Editing a nanobody against a LysR family transcriptional regulator

The target is a LysR family transcriptional regulator from Pseudomonadota: MLDGMSIDQLRTFVAAVDEGSFSAAGRKLHRAQSVVSATLANLESQVGFPLFDRTGRFPKLTEAGIALLEAARHVTDGMDAFKAKARTLAEGLEPELAVSVDVMFPIENLTVAVKEFHKTFPATPLHLYVEPLGGGASTVTFRALSGGDYRFAT

The starting nanobody, numbered sequentially along its chain: QVQLQESGGGLVQPGGSLRLSCAASGRTFSRYAMGWFRQAPGKGREFVASINSGDDDTDYTDSVKGRFTISRDNAKNTMYLQMNNLKPEDTATYYCARSSVGIFSDNPDYFDHWGQGTQVTVSS

Structure prediction before any mutation:
Amino acid sequence: MLDGMSIDQLRTFVAAVDEGSFSAAGRKLHRAQSVVSATLANLESQVGFPLFDRTGRFPKLTEAGIALLEAARHVTDGMDAFKAKARTLAEGLEPELAVSVDVMFPIENLTVAVKEFHKTFPATPLHLYVEPLGGGASTVTFRALSGGDYRFAT
Amino acid sequence: QVQLQESGGGLVQPGGSLRLSCAASGRTFSRYAMGWFRQAPGKGREFVASINSGDDDTDYTDSVKGRFTISRDNAKNTMYLQMNNLKPEDTATYYCARSSVGIFSDNPDYFDHWGQGTQVTVSS
């Protein structure tokens, strides 16, 4: 049952607690209050106990809800940290790459390597240099302008 | 550092009214659920009223419903308790408290800051 849980459910839980109502959480998350309520009911079903007491006019946080709040914050903070690191790595990629191939390198294998590069880096311009490298190269190395290399097997 | 300070307590005749204020230092007042609790001599601290941070949803203990109104002014970092039609059983020290979260829990163990209290005495 816990395998069906999502980051979106945990963000919704943290938002409801921090914003002080399901309606306020909906405004923060740009969702209808009914979607927030359904998301939280599904999360409660998956963990197997209520996080909110709904017997009164307005939801109250249960003892179990309080106990899971810090765990939920750790998960959502960890996802935010992951996203921040991914953004930094994406911004650090070179705007273009250069590749040198031996004049004897099979054109079919070069085509495969270029295709795989384009799948990986669809927005990155590629500069192709065909040179007499001497030594029968069997791999294609893509060189970043910053000095890093990317290798593709053929 | 958050500090809470109650004011507005006093002596009043049955049927009278008082308005309690709770001023908070710091700038985090609007983020948290707030509550009023009271303690009569020789008794435990009991829940009176609460207000959540979002939409200002309120709740009351049964004995004060219809007589007491909780409200807050986030611009002034101040919470209020309007107490009407006061009865001798309302005599107690009234405490304001701040929850650690924006949604109310009625367990006093989950309030992380408390005021020093203000005395309300209802007698003829």
């Amino acid at each position: 049952m816990l395998d069906g849980m999502s980051i979106d459910q945990l963000r919704t839980f943290v938002a409801a607690v921090d914003e002080g109502s399901f309606s306020a959480a909906g405004r923060k998350l740009h969702r209808a209050q009914s979607v927030v309520s359904a998301t939280l009911a599904n999360l409660e079903s998956q963990v197997g106990f209520p996080l909110f007491d709904r017997t009164g006019r307005f939801p109250k946080l249960t003892e179990a809800g309080i106990a899971l709040l810090e765990a939920a914050r750790h998960v959502t903070d960890g996802m935010d940290a992951f996203k921040a690191k991914a953004r930094t790595l994406a911004e650090g990629l070179e705007p273009e790459l250069a590749v040198s191939v031996d004049v004897m390198f099979p054109i079919e294998n070069l085509t495969v390597a270029v295709k795989e590069f384009h799948k990986t880096f669809p927005a990155t311009p590629l500069h192709l240099y065909v040179e007499p490298l001497g030594g029968g190269a069997s791999t294609v190395t893509f060189r970043a302008l910053s000095g890093g290399d990317y290798r593709f097997a053929t | 550092q958050v500090q809470l300070q109650e004011s507005g307590g006093g002596l009043v005749q049955p049927g009278g009214s008082l308005r309690l204020s709770c001023a908070a230092s710091g700038r985090t007042f609007s983020r948290y659920a707030m509550g009023w609790f009271r303690q009569a001599p020789g008794k435990g601290r009991e829940f009176v009223a609460s207000i959540n941070s979002g939409d200002d949803d309120t709740d009351y203990t049964d004995s004060v419903k219809g007589r007491f109104t909780i409200s807050r002014d986030n611009a002034k970092n101040t919470m209020y308790l309007q107490m009407n039609n006061l009865k001798p059983e309302d005599t107690a020290t009234y405490y304001c408290a701040r929850s650690s979260v924006g949604i109310f829990s009625d367990n006093p163990d989950y309030f992380d800051h408390w005021g020093q209290g203000t005395q309300v005495t209802v007698s003829s």

All structures and binding changes here come from computational predictions, and none is measured.

The first mutant combines G54N, D55S and D57M in CDR2 and is predicted to impair binding severely. In the starting nanobody, Gly54 shares a backbone hydrogen bond with target Glu19, Asp55 bonds to target Ser21 and forms a salt bridge with target Arg27, and Asp57 rests on target Phe58. The mutant has no reliable bound structure, and the edits' effects cannot be separated. The starting sequence remains the working design.

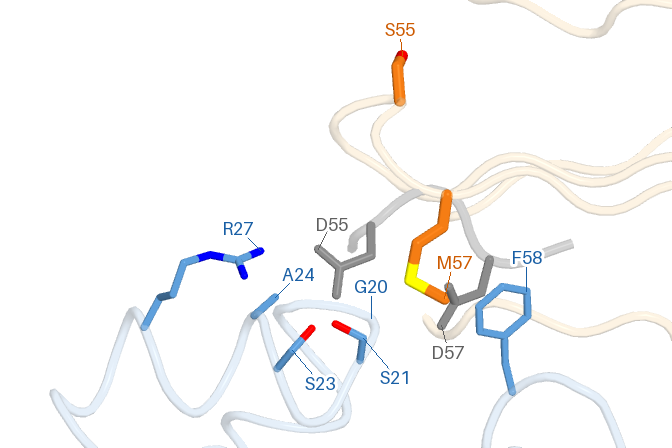
D57M and D55S near target Ser21, Arg27 and Phe58, with old side chains gray, new ones orange and target residues blue. In every panel, a dashed line is a polar contact in that particular model; the text follows the consensus of the predictions, so the two can differ.

G54L alone is predicted to destabilize the complex greatly. Binder Gly54 lies close enough to bond with the backbone of target Glu19, and with leucine there the nanobody cannot be placed with confidence. The loop may need glycine's small size or backbone freedom. The edit is dropped.

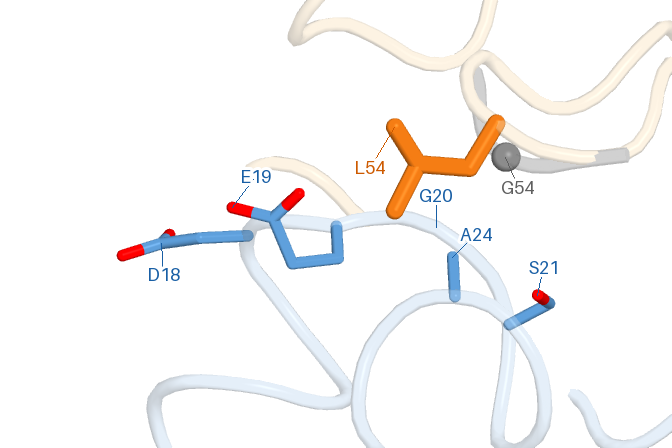
G54L laid onto the working design's pose, near target Asp18, Glu19 and Gly20.

Together, R31Q, S53K and G102R, one in each CDR, are predicted to impair binding sharply. Binder Arg31 only grazes target Asp18, while Ser53 and Gly102 hydrogen-bond to the target backbone at Glu19 and Val17, respectively. Long, charged side chains might crowd these close approaches, but there is no dependable pose to check. None is kept.

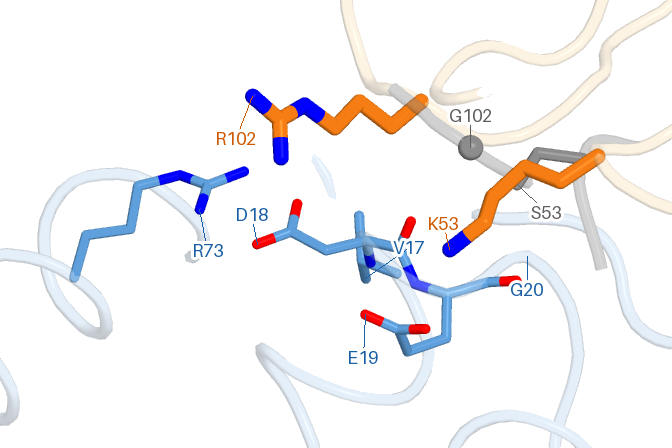
S53K and G102R laid onto the working design's pose, near target Val17, Glu19 and Arg73.

With N52M in CDR2, the prediction is a much less stable complex. Binder Asn52 makes only slight contact with target Gly20 and Pro59, and the mutant's placement is uncertain. A longer, nonpolar side chain may be a poor match for the target backbone here. Asparagine stays.

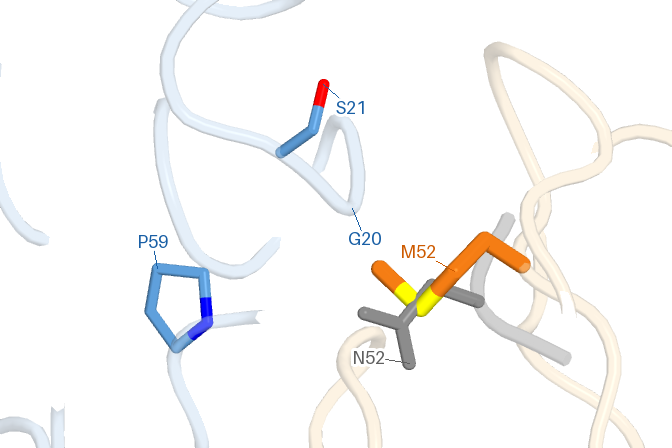
N52M beside target Gly20, Ser21 and Pro59.

I103M in CDR3 is predicted to improve binding. Binder Ile103 touches target Gly20, Phe52 and Leu61 and shares a backbone hydrogen bond with Val17. Methionine keeps all of these and also reaches target Ala16, Phe22 and Lys60 while nestling against Val17. Its flexible, unbranched side chain probably fills this largely hydrophobic pocket more fully. Nearby, binder Asn52 gains a hydrogen bond to the backbone of target Gly20, and binder Gly102 gains one to that of target Asp18. This mutant becomes the working design.

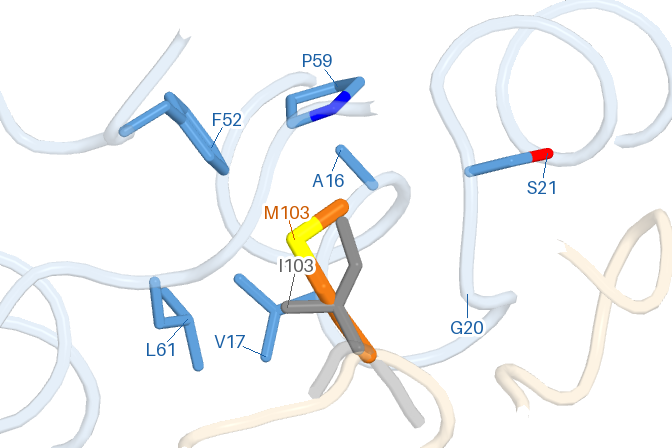
I103M among target Ala16, Val17, Phe52 and Leu61.

Combining N52S and S53E in CDR2 with Y110R in CDR3 is predicted to destabilize the complex strongly. Binder Asn52 and Ser53 bond to the target backbone at Gly20 and Glu19, and binder Tyr110 leans on target Ile66. The new glutamate could be repelled by target Asp18 and Glu19, though the mutant gives no trustworthy structure and no edit can be singled out. The working design is unchanged.

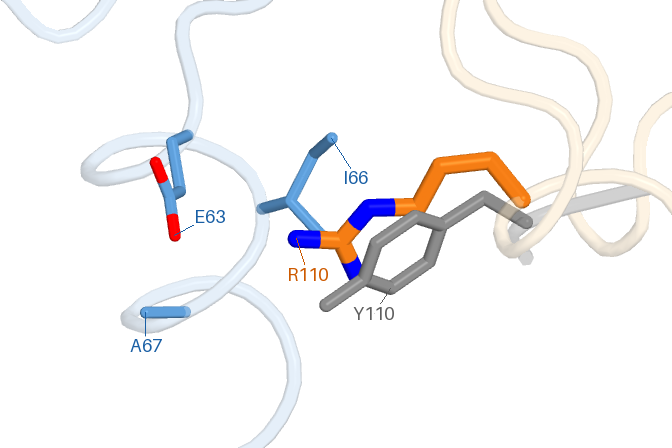
Y110R laid onto the working design's pose, near target Glu63, Ile66 and Ala67.

The mutant carrying S53V, F104Y and Y110H is predicted to impair binding heavily. Valine lacks the hydroxyl that binder Ser53 can offer target Glu19. The other edits alter binder rings that lie against target Lys60 and Ile66. With the bound arrangement unresolved, the contacts cannot say which change matters, and all are discarded.

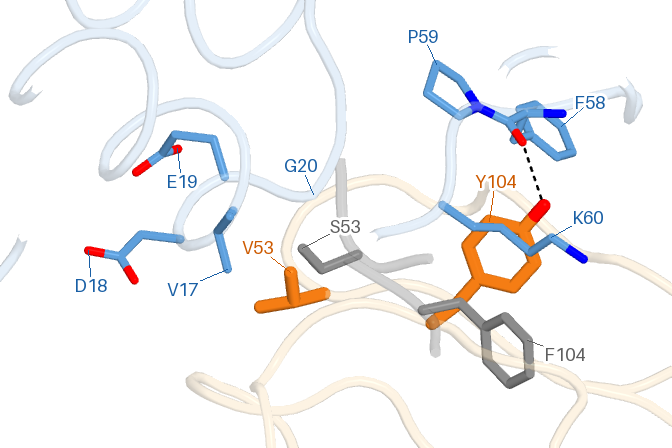
F104Y and S53V with target Glu19, Phe58, Pro59 and Lys60.

R31F in CDR1 is predicted to destabilize the complex markedly. Binder Arg31 merely brushes target Asp18, so the contacts do not explain why the mutant lacks a convincing pose. Losing a positive charge near an acidic patch is one possibility. Arginine is retained.

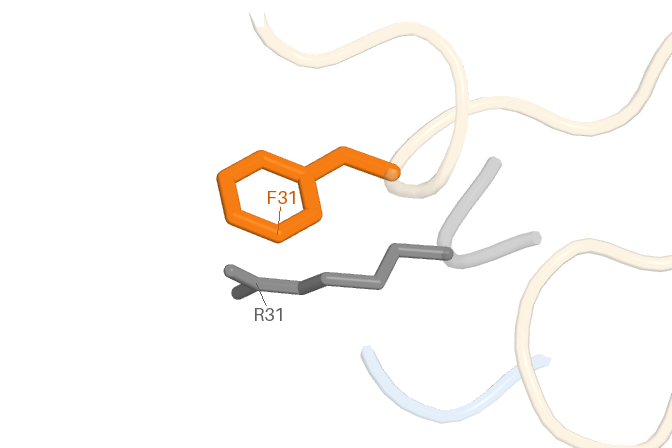
R31F, with no target residue close enough to be drawn.

For D55E and D57Y in CDR2 with V101D in CDR3, the prediction is severely impaired binding. Binder Asp55 engages target Ser21 and Arg27, Asp57 meets target Phe58, and Val101 sits against target Val17. Putting a carboxylate into that hydrophobic valine pairing could be costly, but the edit is not isolated and no reliable pose emerges. The set is dropped.

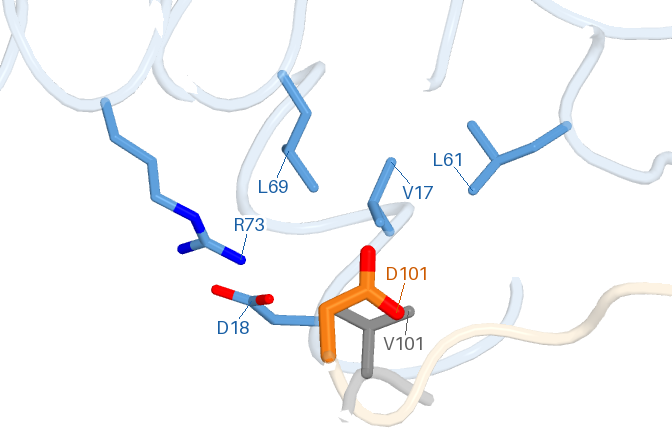
V101D laid onto the working design's pose, near target Val17, Asp18, Leu69 and Arg73.

S53K by itself is predicted to impair binding greatly. Lysine might seem to suit the acidic target residues Asp18 and Glu19, yet the nanobody no longer has a well-defined placement. Binder Ser53 bonds to the backbone of Glu19, which suggests that a short polar group matters more here than opposite charge. Serine stays.

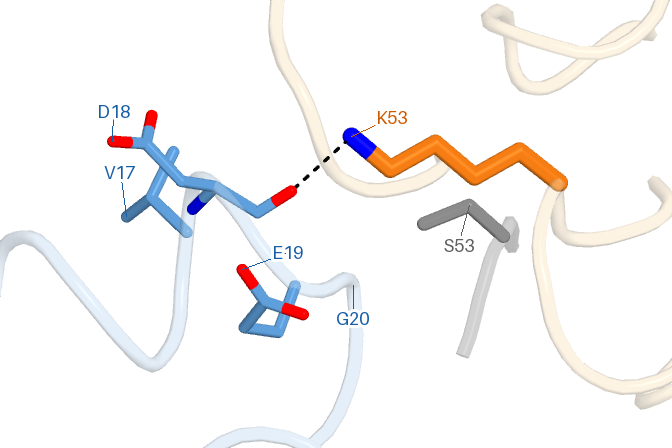
S53K beside target Val17, Asp18, Glu19 and Gly20.

S53K joined by G102D and Y110H is predicted to destabilize the complex profoundly. The replaced residues contact target Glu19, Val17, Asp18 and Ile66, and no credible structure shows what takes over. Since S53K is damaging alone, this mutant says little about the other edits. None carries forward.

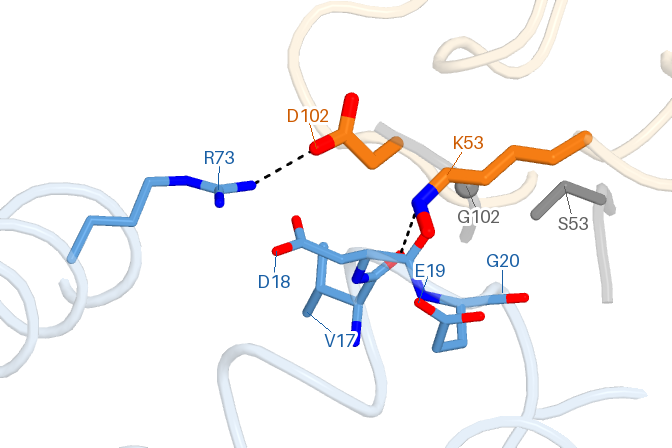
G102D and S53K near target Val17, Asp18, Glu19 and Arg73.

D57N in CDR2, with F104I and D109K in CDR3, is predicted to improve binding. Binder Asn57 still rests on target Phe58, and Ile104 still touches target Lys60, though its backbone bond to target Leu61 lapses. Binder Asp109 has no consistent partner, whereas Lys109 forms a salt bridge with target Glu63. That charge reversal is a plausible contributor, but no mutant tests it alone. The gain comes even though binder Gly54 and Asp55 lose their bonds to target Glu19, Ser21 and Arg27, so those bonds appear dispensable. All three edits enter the working design.

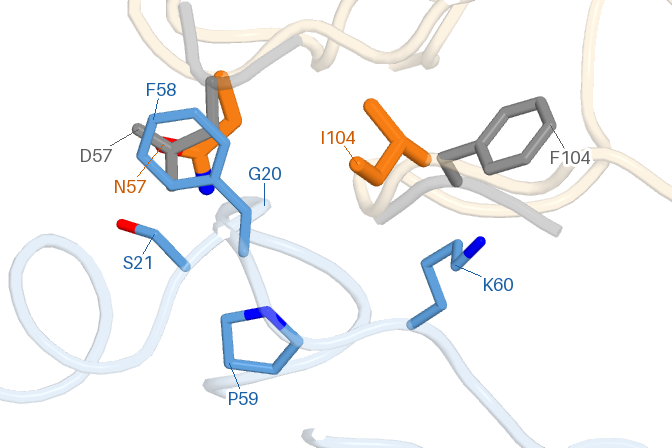
F104I and D57N near target Phe58, Pro59 and Lys60.

Y110A in CDR3 is predicted to stabilize the complex greatly. Binder Tyr110 lies against Glu63 and Ile66 on a target helix, and alanine keeps only the Ile66 contact. Elsewhere, binder Ile104 recovers its backbone bond to target Leu61, Met103 reaches target Ser21, and Asp59 settles against target Lys60. Removing the ring may let the nanobody seat more closely. Arginine and histidine at this position came only with other edits, so they do not test that idea. The working design takes the alanine.

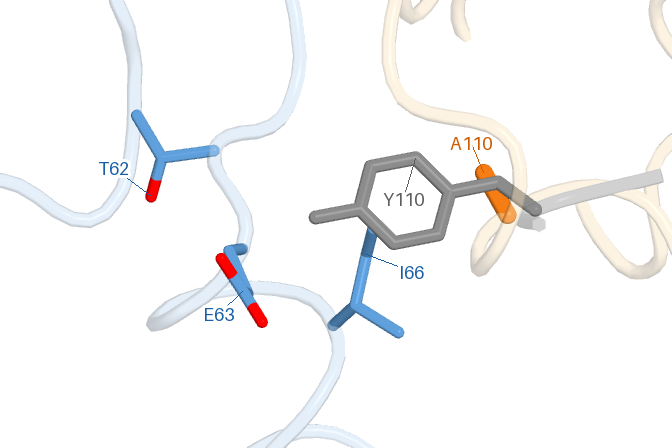
Y110A beside target Thr62, Glu63 and Ile66.

G102N in CDR3 is predicted to impair binding sharply. Asparagine keeps glycine's backbone bond to target Val17, touches target Glu19 and Gly20, and bonds to the Glu19 backbone. However, binder Ser53 loses its own bond to that backbone, and binder Asp106 comes near the like-charged target Asp53. The added side chain seems to displace an existing partner and shift the fit, so glycine stays.

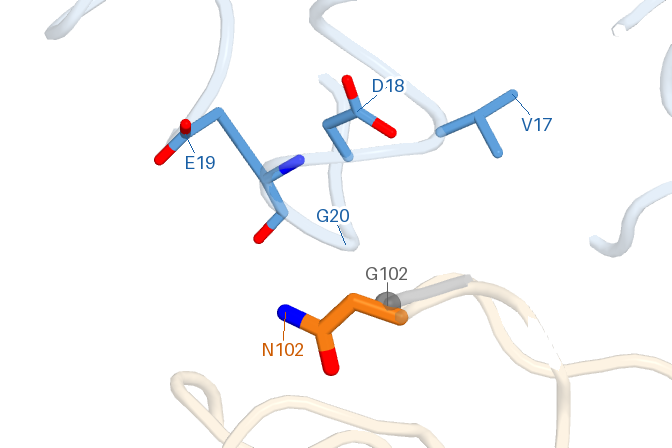
G102N against target Val17, Asp18, Glu19 and Gly20.

With D59P in CDR2, the complex is predicted to be strongly destabilized. Binder Asp59 lies against target Lys60 and forms a salt bridge with it, while proline makes no lasting target contact. In CDR3, Ser105 also loses its bond to the backbone of target Leu61, and Asp106 no longer nestles against Lys60. Both the missing charge and proline's constraint on the backbone could contribute. The edit is rejected.

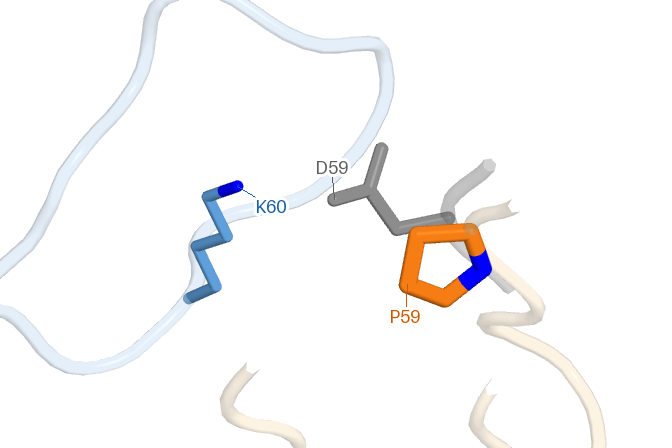
D59P next to target Lys60.

N52Y in CDR2 is predicted to impair binding severely. Binder Asn52 bonds to the backbone of target Gly20, whereas tyrosine leans on Gly20 and bonds to the Glu19 backbone. Binder Ser53 and Ser105 lose their bonds to target Glu19 and Leu61, and gains at binder Gly102 and Met103 evidently do not compensate. As with methionine, the side chain is probably too large for this spot. The working design keeps asparagine.

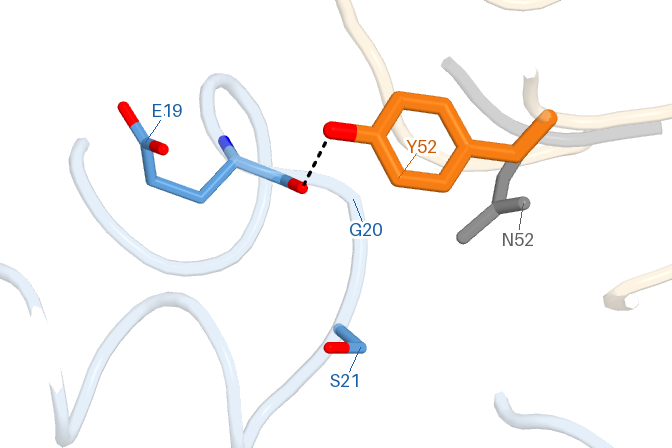
N52Y beside target Glu19, Gly20 and Ser21.

The best design carries D57N, I103M, F104I, D109K and Y110A. Its interface is modelled with confidence, and it is predicted to bind far better than the starting nanobody.

Its sequence: QVQLQESGGGLVQPGGSLRLSCAASGRTFSRYAMGWFRQAPGKGREFVASINSGDDNTDYTDSVKGRFTISRDNAKNTMYLQMNNLKPEDTATYYCARSSVGMISDNPKAFDHWGQGTQVTVSS

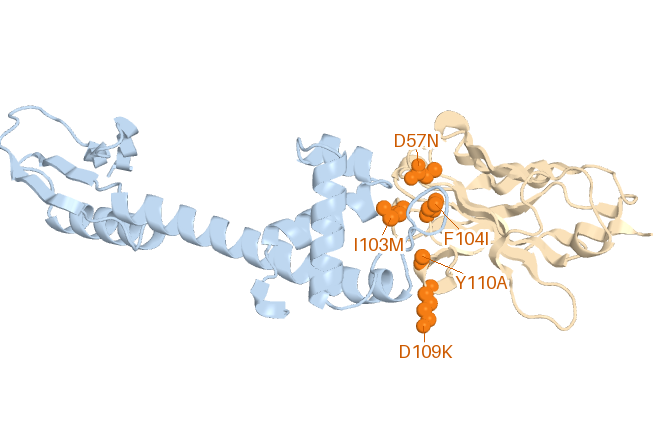
The whole final complex, with the target pale blue, the binder pale orange and side chains that differ from the start as orange spheres.

Against this target, the predictions favor a CDR3 with a flexible hydrophobic side chain, methionine, at position 103, in the pocket lined by target Ala16, Val17, Phe22 and Phe52. Nonpolar binder residues Val101 and Ile104 flank it, and hydrogen bonds tie the loop to the target backbone at Val17 and Leu61. At binder position 110, beside target Ile66, a small alanine is much preferred to tyrosine. The favored design also matches charges, with binder Asp59 and Asp106 facing target Lys60 and binder Lys109 facing target Glu63, although the lysine's separate value is untested.

Along the target stretch from Val17 to Gly20, the predictions favor compact binder residues: polar Asn52 and Ser53 to bond with the backbone, and glycine at 54 and 102. They argue against enlarging any of these, even when the larger residue brings opposite charge or new contacts, and against replacing binder Arg31 with phenylalanine or Asp59 with proline.